Antibody Fv designs against a YdeI/OmpD-associated family protein

The target was a YdeI/OmpD-associated family protein from Lactobacillaceae.

Target sequence: MSTAPLSSFEKNIPAVTELLAVDAELQTFFVALTPGYQREWARFIFGTKAQATKERHIEVMKTVFRAGYKSKRAYDSRPDK

Starting Fv, numbered sequentially along each chain: VH: QVQLQESGPGLVKPSETLSLTCTVSGFSISNNVWHWVRQAPGKGLEWLGVILGSGFTRYNTPFTSRLTISVDTSKNQFSLKLSSVTAADTAVYYCARMPSLYFDHWGQGTLVTVSS VL: EIVLTQSPDFQSVTPKEKVTITCRASQSVNKFLHWYQQKPDQSPKLLIKHVSESASGIPSRFSGSGSGTDFTLTINSLEAEDAATYYCQQGLNMIITFGQGTKLEIK

The predicted pose of the binder on its target:
């Protein structure tokens, strides 16, 4: 998706927090993550240009959180998948 | 009309376990984020911990070894247990709801005194 | 842990005056800074959420501003009922912290 360094997505973390405001449990889960995980999710969402891709990645993030995983890497490597 | 109400013993002996329950009406416990906050007499607000309706918890660092927060979805309640209490744990205890990183509803508070 | 430092700790004020209370965060909290009013023997009451958004039922004389690390609660034309202790609060990384409080009294 993006070749920009992870640190450059620190500024997008508040936007991820805001978009989760409709679901207090998901928002709380995200805010409880370490800054490293938060920056990775921010890059996953805001490191893309197409709006449809951003929306799809937001839904992936929600799915990962509902399954109890802190990162997409952990979710993708889970035992049954 | 949302209401949160703390209940439990107002007097606890040193070294025993402080136990409180927050009864929630007007919202489902399962779809919300719940906190305990306390205030020692004449002092400021001190956050204790959070529980999600799903059961996820996080506790403020000084309390991680003594604090347990739990939910009972069938009674629409969440609870606090604080073990090995001392006089320093004397405070008004509040339960509160967090919709988006702020607290919009608070219980009335219940004073718990730790004394022989 | 994000430390919130309020100023002043205490202020004696005359009705109708403009009152300003500040909150400084030890690191950026962006716009996730909130204000509460607490009167003696009462629960805290939400005044302002997300820096500048008034909570339901709050008089228009209360306003908030700021961003990042520096925030202000303003009471335009203070009323006697505004005598209380005021707290700022943040919740980043789900470690909730409050400012130490600012007590306002009426002269």
């Amino acid at each position: 998706m993006s070749t920009a360094p992870l640190s450059s997505f620190e500024k997008n973390i508040p936007a991820v927090t805001e978009l989760l405001a409709v679901d207090a449990e998901l928002q709380t889960f995200f805010v409880a993550l370490t800054p490293g995980y938060q920056r990775e999710w921010a890059r996953f969402i805001f490191g893309t240009k197409a709006q449809a891709t951003k929306e799809r990645h937001i839904e992936v993030m929600k799915t990962v959180f509902r399954a109890g995983y802190k990162s997409k890497r952990a979710y993708d490597s889970r035992p049954d998948k | 009309q949302v209401q949160l109400q703390e209940s439990g013993p107002g007097l606890v002996k040193p070294s025993e376990t402080l136990s409180l329950t927050c009864t929630v009406s007007g919202f489902s416990i399962s779809n919300n984020v719940w906190h305990w906050v306390r205030q020692a007499p004449g002092k400021g607000l001190e956050w204790l911990g959070v529980i999600l309706g799903s059961g996820f918890t996080r506790y403020n660092t000084p309390f991680t070894s003594r604090l347990t927060i739990s939910v009972d979805t069938s009674k629409n309640q969440f609870s606090l247990k604080l073990s090995s209490v001392t006089a320093a744990d004397t405070a008004v205890y509040y339960c509160a709801r967090m919709p988006s990183l702020y607290f919009d509803h608070w219980g009335q508070g219940t004073l718990v005194t730790v004394s022989s | 842990e994000i430390v919130l430092t309020q100023s002043p700790d205490f202020q004696s004020v005359t009705p109708k005056e403009k009152v300003t209370i500040t909150c400084r965060a030890s690191q950026s909290v962006n716009k996730f800074l909130h204000w509460y009013q607490q009167k003696p023997d009462q629960s805290p009451k939400l005044l302002i959420k997300h820096v500048s958004e008034s909570a339901s039922g709050i008089p228009s004389r209360f306003s908030g501003s700021g961003s990042g690390t520096d925030f202000t609660l303003t009471i335009n034309s203070l009323e006697a009922e505004d005598a209380a202790t005021y707290y700022c609060q943040q919740g980043l990384n789900m470690i909730i912290t409050f400012g130490q409080g600012t007590k306002l009294e009426i002269k």

All structures and changes in binding described here were predicted by computation, and none was measured.

The first design swapped in heavy S30R, heavy G53S and light M94L, and ended up a stronger predicted binder than the start. Heavy Gly53, in CDR-H2, had hydrogen-bonded to target Glu25 through its backbone; serine kept that bond and added one from its hydroxyl, although neighboring heavy Ser54 lost its own. Heavy Arg30 made no lasting contact, and light Leu94 lay against target Thr28, Val31 and Ala32 as methionine had. The serine bond was a plausible but unisolated source of the gain. All three substitutions were carried forward as the running best.

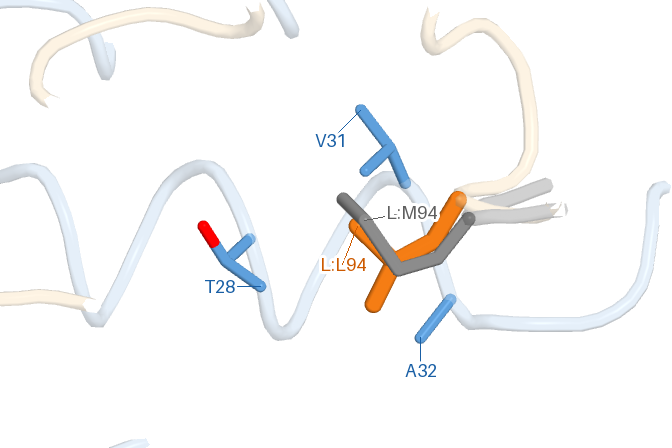
Light M94L beside target Thr28, Val31 and Ala32, with the old side chain gray, the new one orange and the target residues blue. In every panel, a dashed line is a polar contact in that particular model; the text goes by what most predictions agree on, which may be fewer bonds.

Heavy P99V, in CDR-H3, rendered the binder less potent in the prediction than the running best. Proline had only grazed target Ala21, Ala24 and Gln27, and valine grazed just Gln27. The backbone of heavy Ser100 gained a bond to that glutamine, but heavy Asn31 lost its backbone bond to target Glu25, and heavy Phe56 and Arg58 lost contacts with target Ala32. The proline may have mattered for loop shape more than for direct contact.

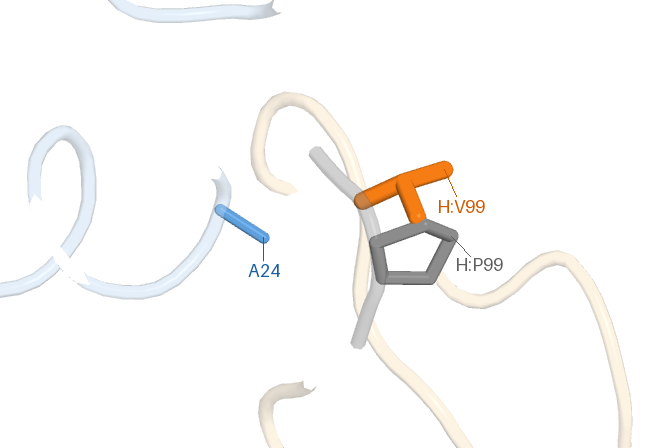
Heavy P99V beside target Ala24.

Carrying heavy S53K, P99V and L101I, the binder was expected to attach far less firmly. Lysine removed the hydroxyl that had bonded to target Glu25, and isoleucine changed the branching of a side chain that had rested on target Gln27 and Val31. No reliable pose emerged, so the loss could not be apportioned, though P99V had already been unfavorable alone.

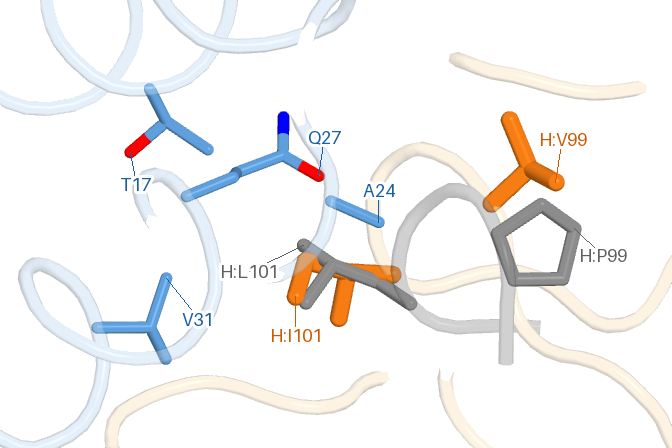
Heavy L101I and P99V with target Thr17, Ala24, Gln27 and Val31.

As a variant of the running best, the design with heavy S100H, light N30M and light N93L was a much weaker modelled binder. Heavy Ser100 had hydrogen-bonded to target Gln27, light Asn30 had leaned on target Pro14, and light Asn93 had made only glancing contacts. The variant could not be placed with confidence. A histidine too bulky for the serine's site was one possible cause.

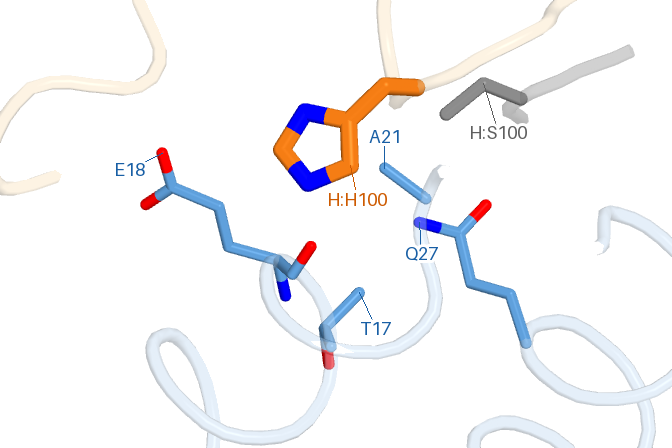
Heavy S100H with target Thr17, Glu18, Ala21 and Gln27.

The predicted effect of heavy P99Y on target engagement was a large reduction. Tyrosine made more direct contact than proline, packing against target Ala21 and hydrogen-bonding to its backbone. However, heavy Asn31 and Ser100 lost their bonds to target Glu25 and Gln27, and heavy Met98 came off target Thr28. Making room for the ring apparently cost more than its new contacts returned.

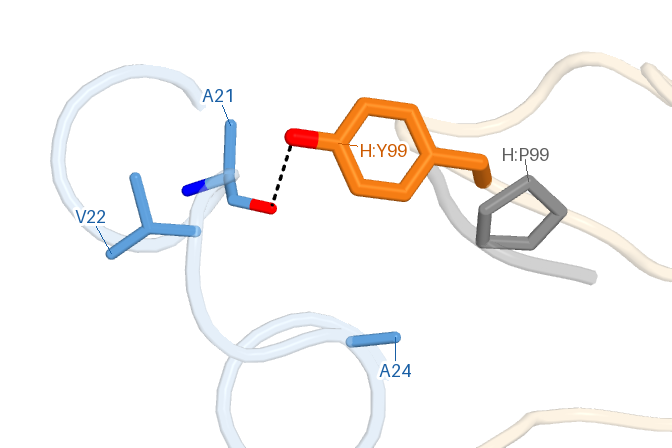
Heavy P99Y with target Ala21, Val22 and Ala24.

With heavy P99T swapped in, the design ended up a weaker predicted binder. Threonine found no stable partner. Heavy Ser100 bonded to target Gln27 through its backbone instead of its side chain, and heavy Leu101 slipped off that residue. As with valine and tyrosine, heavy Asn31 lost its bond to target Glu25, suggesting that proline's constrained backbone helped position the surrounding loops.

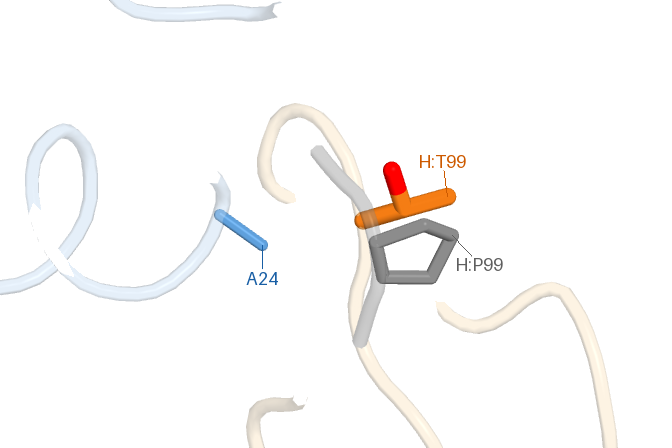
Heavy P99T beside target Ala24.

Heavy N31G, heavy L52A and light L94S together rendered the modelled binder far less potent than the running best. Heavy Gly31 kept the backbone bond to target Glu25, but heavy Ala52 no longer reached target Thr28, and light Ser94 kept target Ala32 while losing Thr28 and Val31. Heavy Phe56 picked up contact with target Thr28 as heavy Met98 lost it, and heavy Ser53 lost its backbone bond. The smaller side chains probably left too little hydrophobic cover on the target helix.

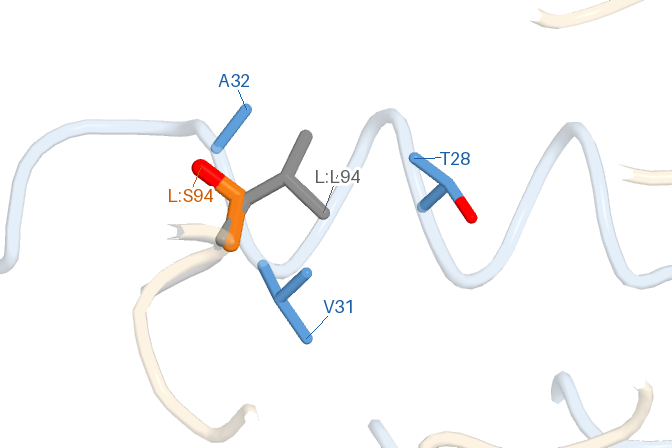
Light L94S with target Thr28, Val31 and Ala32.

Carrying light F32E, in CDR-L1, the binder was predicted to attach less firmly. The phenyl ring had covered target Pro14, Thr17 and Glu18, whereas glutamate held no persistent contact. Light Lys31 also lost its packing and salt bridge with target Glu18, and light Leu94 left target Val31. Removing the ring and placing an acid near an acidic target residue may both have contributed.

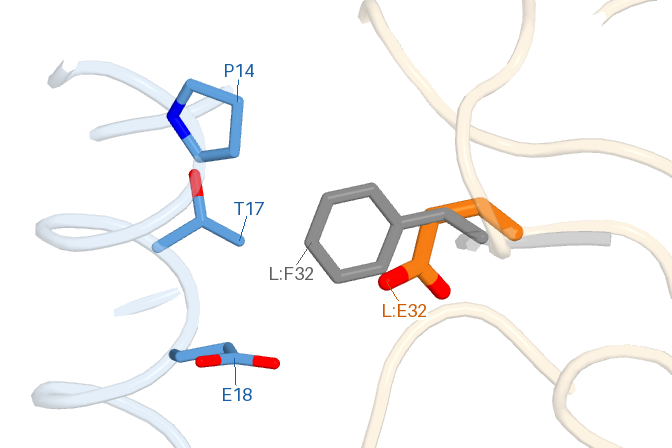
Light F32E with target Pro14, Thr17 and Glu18.

The variant with heavy M98Q, light F32L and light L94W was computed to be a much weaker binder. Heavy Gln98 traded packing on target Thr28 for a hydrogen bond. Light Leu32 only brushed target Thr17, and the salt bridge from light Lys31 disappeared again. Light Trp94, despite its size, lost target Thr28 while keeping Val31 and Ala32. The new polar contact did not appear to offset packing lost at several sites.

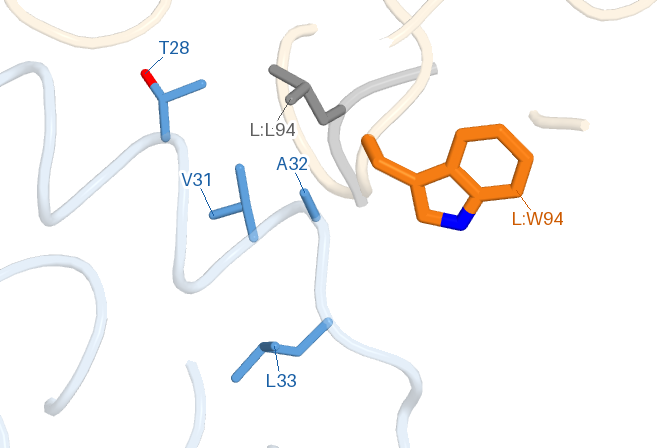
Light L94W with target Thr28, Val31, Ala32 and Leu33.

The effect of light L94M, which restored the starting residue in CDR-L3, was improved predicted engagement, and this design became the running best. Methionine touched target Thr28, Val31 and Ala32 just as leucine had, and heavy Arg58 lost its packing on target Ala32, so the contacts did not explain the gain. A flexible, unbranched chain may simply have fitted better. The result also placed the first design's benefit with its heavy-chain pair, S30R and G53S.

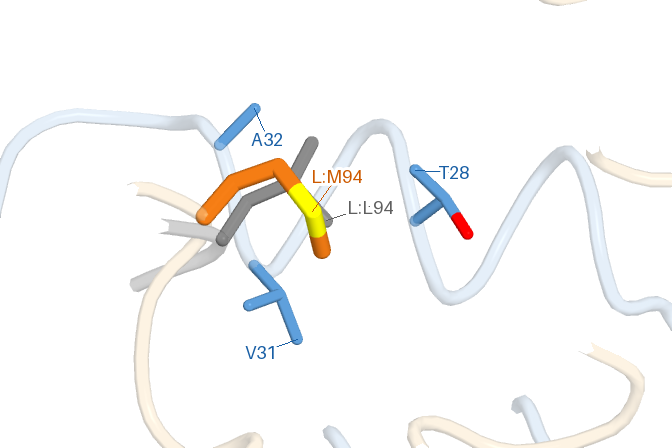
Light L94M with target Thr28, Val31 and Ala32.

Swapping in heavy F56W, in CDR-H2, left predicted binding about level with the running best, and the substitution was not kept. Phenylalanine had contacted target Phe29 and Ala32, while tryptophan retained only Ala32. Heavy Arg58 regained its packing there, and heavy Leu101 lost contact with target Gln27. The larger ring seemed to be accommodated without net benefit.

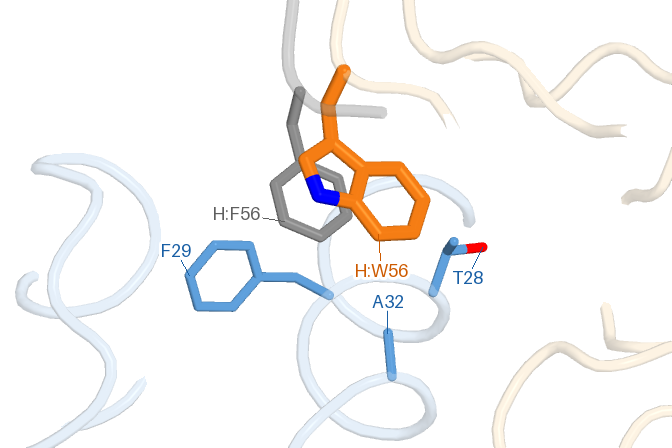
Heavy F56W with target Thr28, Phe29 and Ala32.

Heavy S100V was predicted to render the binder far less potent. Valine put a branched, nonpolar group where the serine hydroxyl had bonded to target Gln27, and the complex had no dependable pose. Together with the earlier design containing histidine here, this suggested that the position needed a small polar side chain.

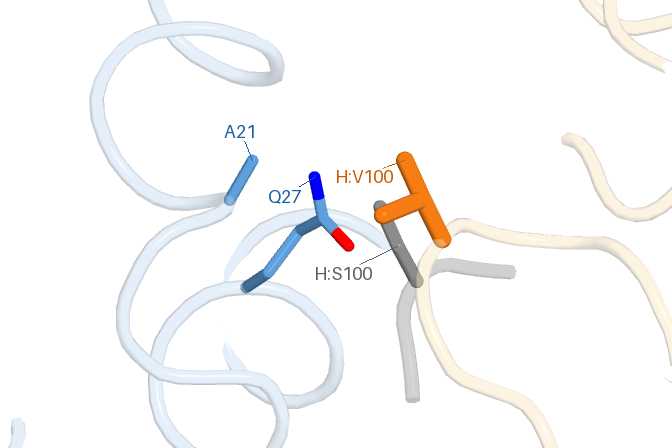
Heavy S100V with target Ala21 and Gln27.

Carrying heavy S53N, heavy L101Y and light G91F, the binder was expected to attach much less firmly. Heavy Ser53 had bonded to target Glu25, heavy Leu101 had packed against target Gln27 and Val31, and light Gly91 had just reached Val31. Every substitution added bulk near the target, so crowding was a reasonable guess, but the pose was too uncertain to confirm it.

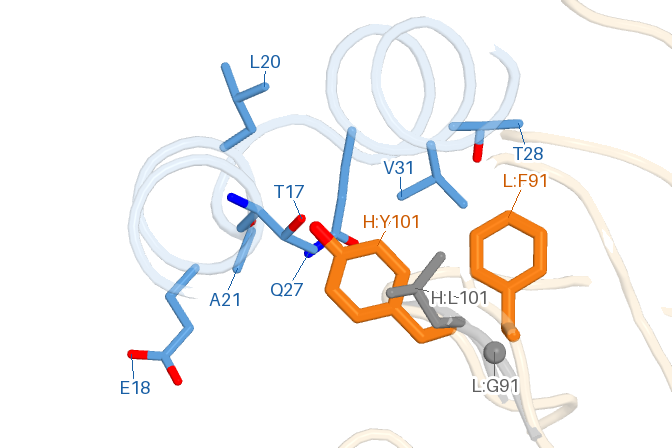
Heavy L101Y and light G91F, laid onto the earlier design's pose, with target Thr17, Glu18, Leu20, Ala21, Gln27, Thr28 and Val31.

As a variant of the running best, light N93I was a stronger predicted binder, and it was carried forward. Isoleucine, like asparagine, only skimmed target Val31, and the differences lay elsewhere. Light Leu92 gained packing on target Pro14 and Thr17, and heavy Leu52 reached target Phe29, while light Phe32 gave up target Pro14 and light Met94 gave up target Thr28. The benefit was probably indirect, through a change in how CDR-L3 sat.

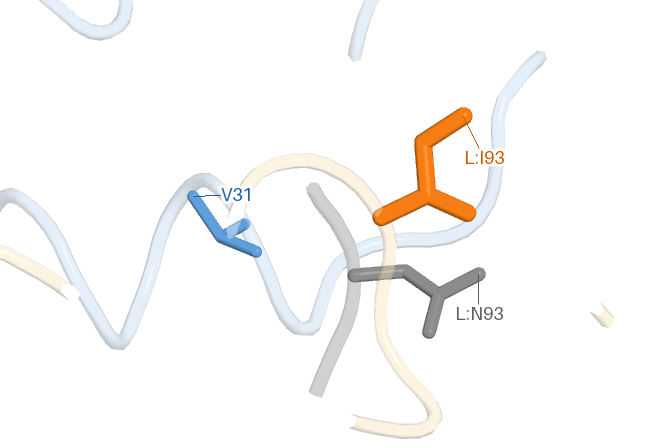
Light N93I beside target Val31.

With heavy R58N, modelled target engagement was comparable to that of the running best, which stayed unchanged. Asparagine kept the packing on target Ala32 but lost arginine's hydrogen bond to that residue's backbone, and light Leu92 came off target Thr17. Neither lost contact appeared essential.

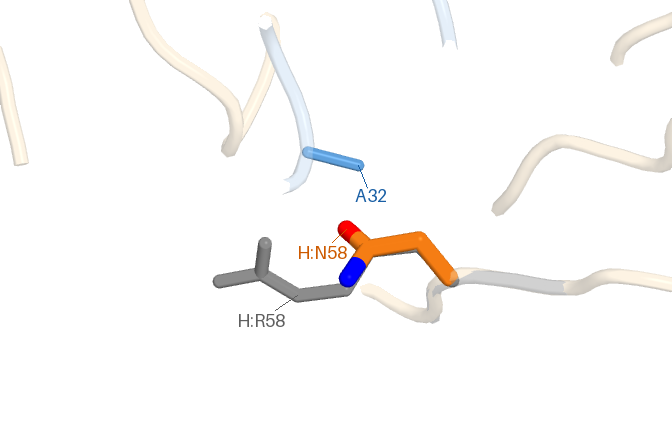
Heavy R58N beside target Ala32.

With light K31N swapped in, the design was predicted to bind much like the running best and was not adopted. The lysine had formed a salt bridge with target Glu18 in earlier designs but by now made only marginal contact, as did asparagine. A positive charge here seemed dispensable in this background.

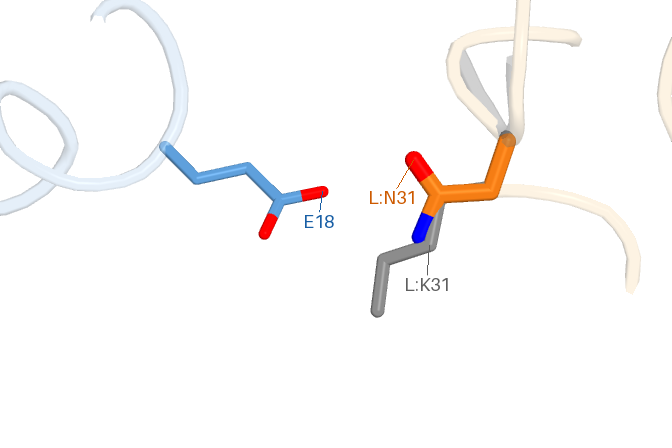
Light K31N beside target Glu18.

Heavy R30K, light N30M and light K31E rendered the binder far less potent in the prediction. Heavy Lys30 had no steady partner, and light Met30 rested on target Pro14 as asparagine had. Light Glu31, however, brought a negative charge close to target Glu18. The pose shifted, and light Leu92 lost target Thr17. Since neutral asparagine had been tolerated at light position 31, repulsion was the likeliest explanation, although K31E was not tested alone.

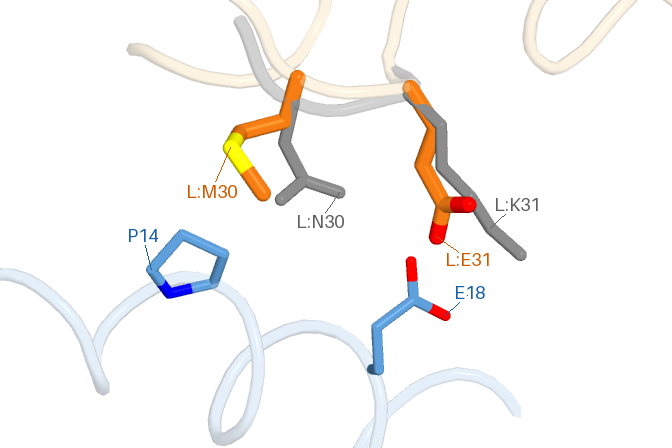
Light N30M and K31E with target Pro14 and Glu18.

The best design overall differed from the start by heavy S30R, heavy G53S and light N93I. It was predicted to bind far better than the start, and its interface was modelled with confidence.

Final sequence: VH: QVQLQESGPGLVKPSETLSLTCTVSGFSIRNNVWHWVRQAPGKGLEWLGVILSSGFTRYNTPFTSRLTISVDTSKNQFSLKLSSVTAADTAVYYCARMPSLYFDHWGQGTLVTVSS VL: EIVLTQSPDFQSVTPKEKVTITCRASQSVNKFLHWYQQKPDQSPKLLIKHVSESASGIPSRFSGSGSGTDFTLTINSLEAEDAATYYCQQGLIMIITFGQGTKLEIK

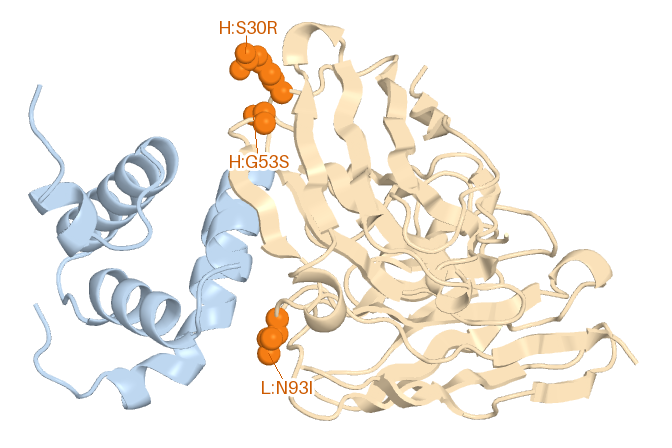
The whole final complex, with the target pale blue, the binder pale orange and the side chains of heavy S30R, heavy G53S and light N93I as orange spheres.

Overall, the predictions favored small hydrogen-bonding residues alongside nonpolar packing on a helical face of the target. Target Glu25 was held by heavy Ser53 and the backbone of heavy Asn31, and target Gln27 by heavy Ser100. The patch formed by target Thr28, Phe29, Val31 and Ala32 was best served by aliphatic side chains at heavy Val33, Leu52, Met98 and Leu101, an aromatic ring at heavy position 56, and methionine at light position 94. Light Asn30, Phe32 and Leu92 covered target Pro14, Thr17 and Glu18. Heavy Pro99 and light Ile93 were preferred despite little direct contact, probably for their effect on loop shape, while heavy position 58 and light position 31 each tolerated asparagine.

The predictions disfavored replacing heavy Pro99 or Ser100, and placing an acid at light position 31 or 32 near target Glu18. On the less specific evidence of combined substitutions, they also disfavored trimming the hydrophobic side chains around target Thr28 and adding bulk at heavy positions 53 and 101 and light position 91.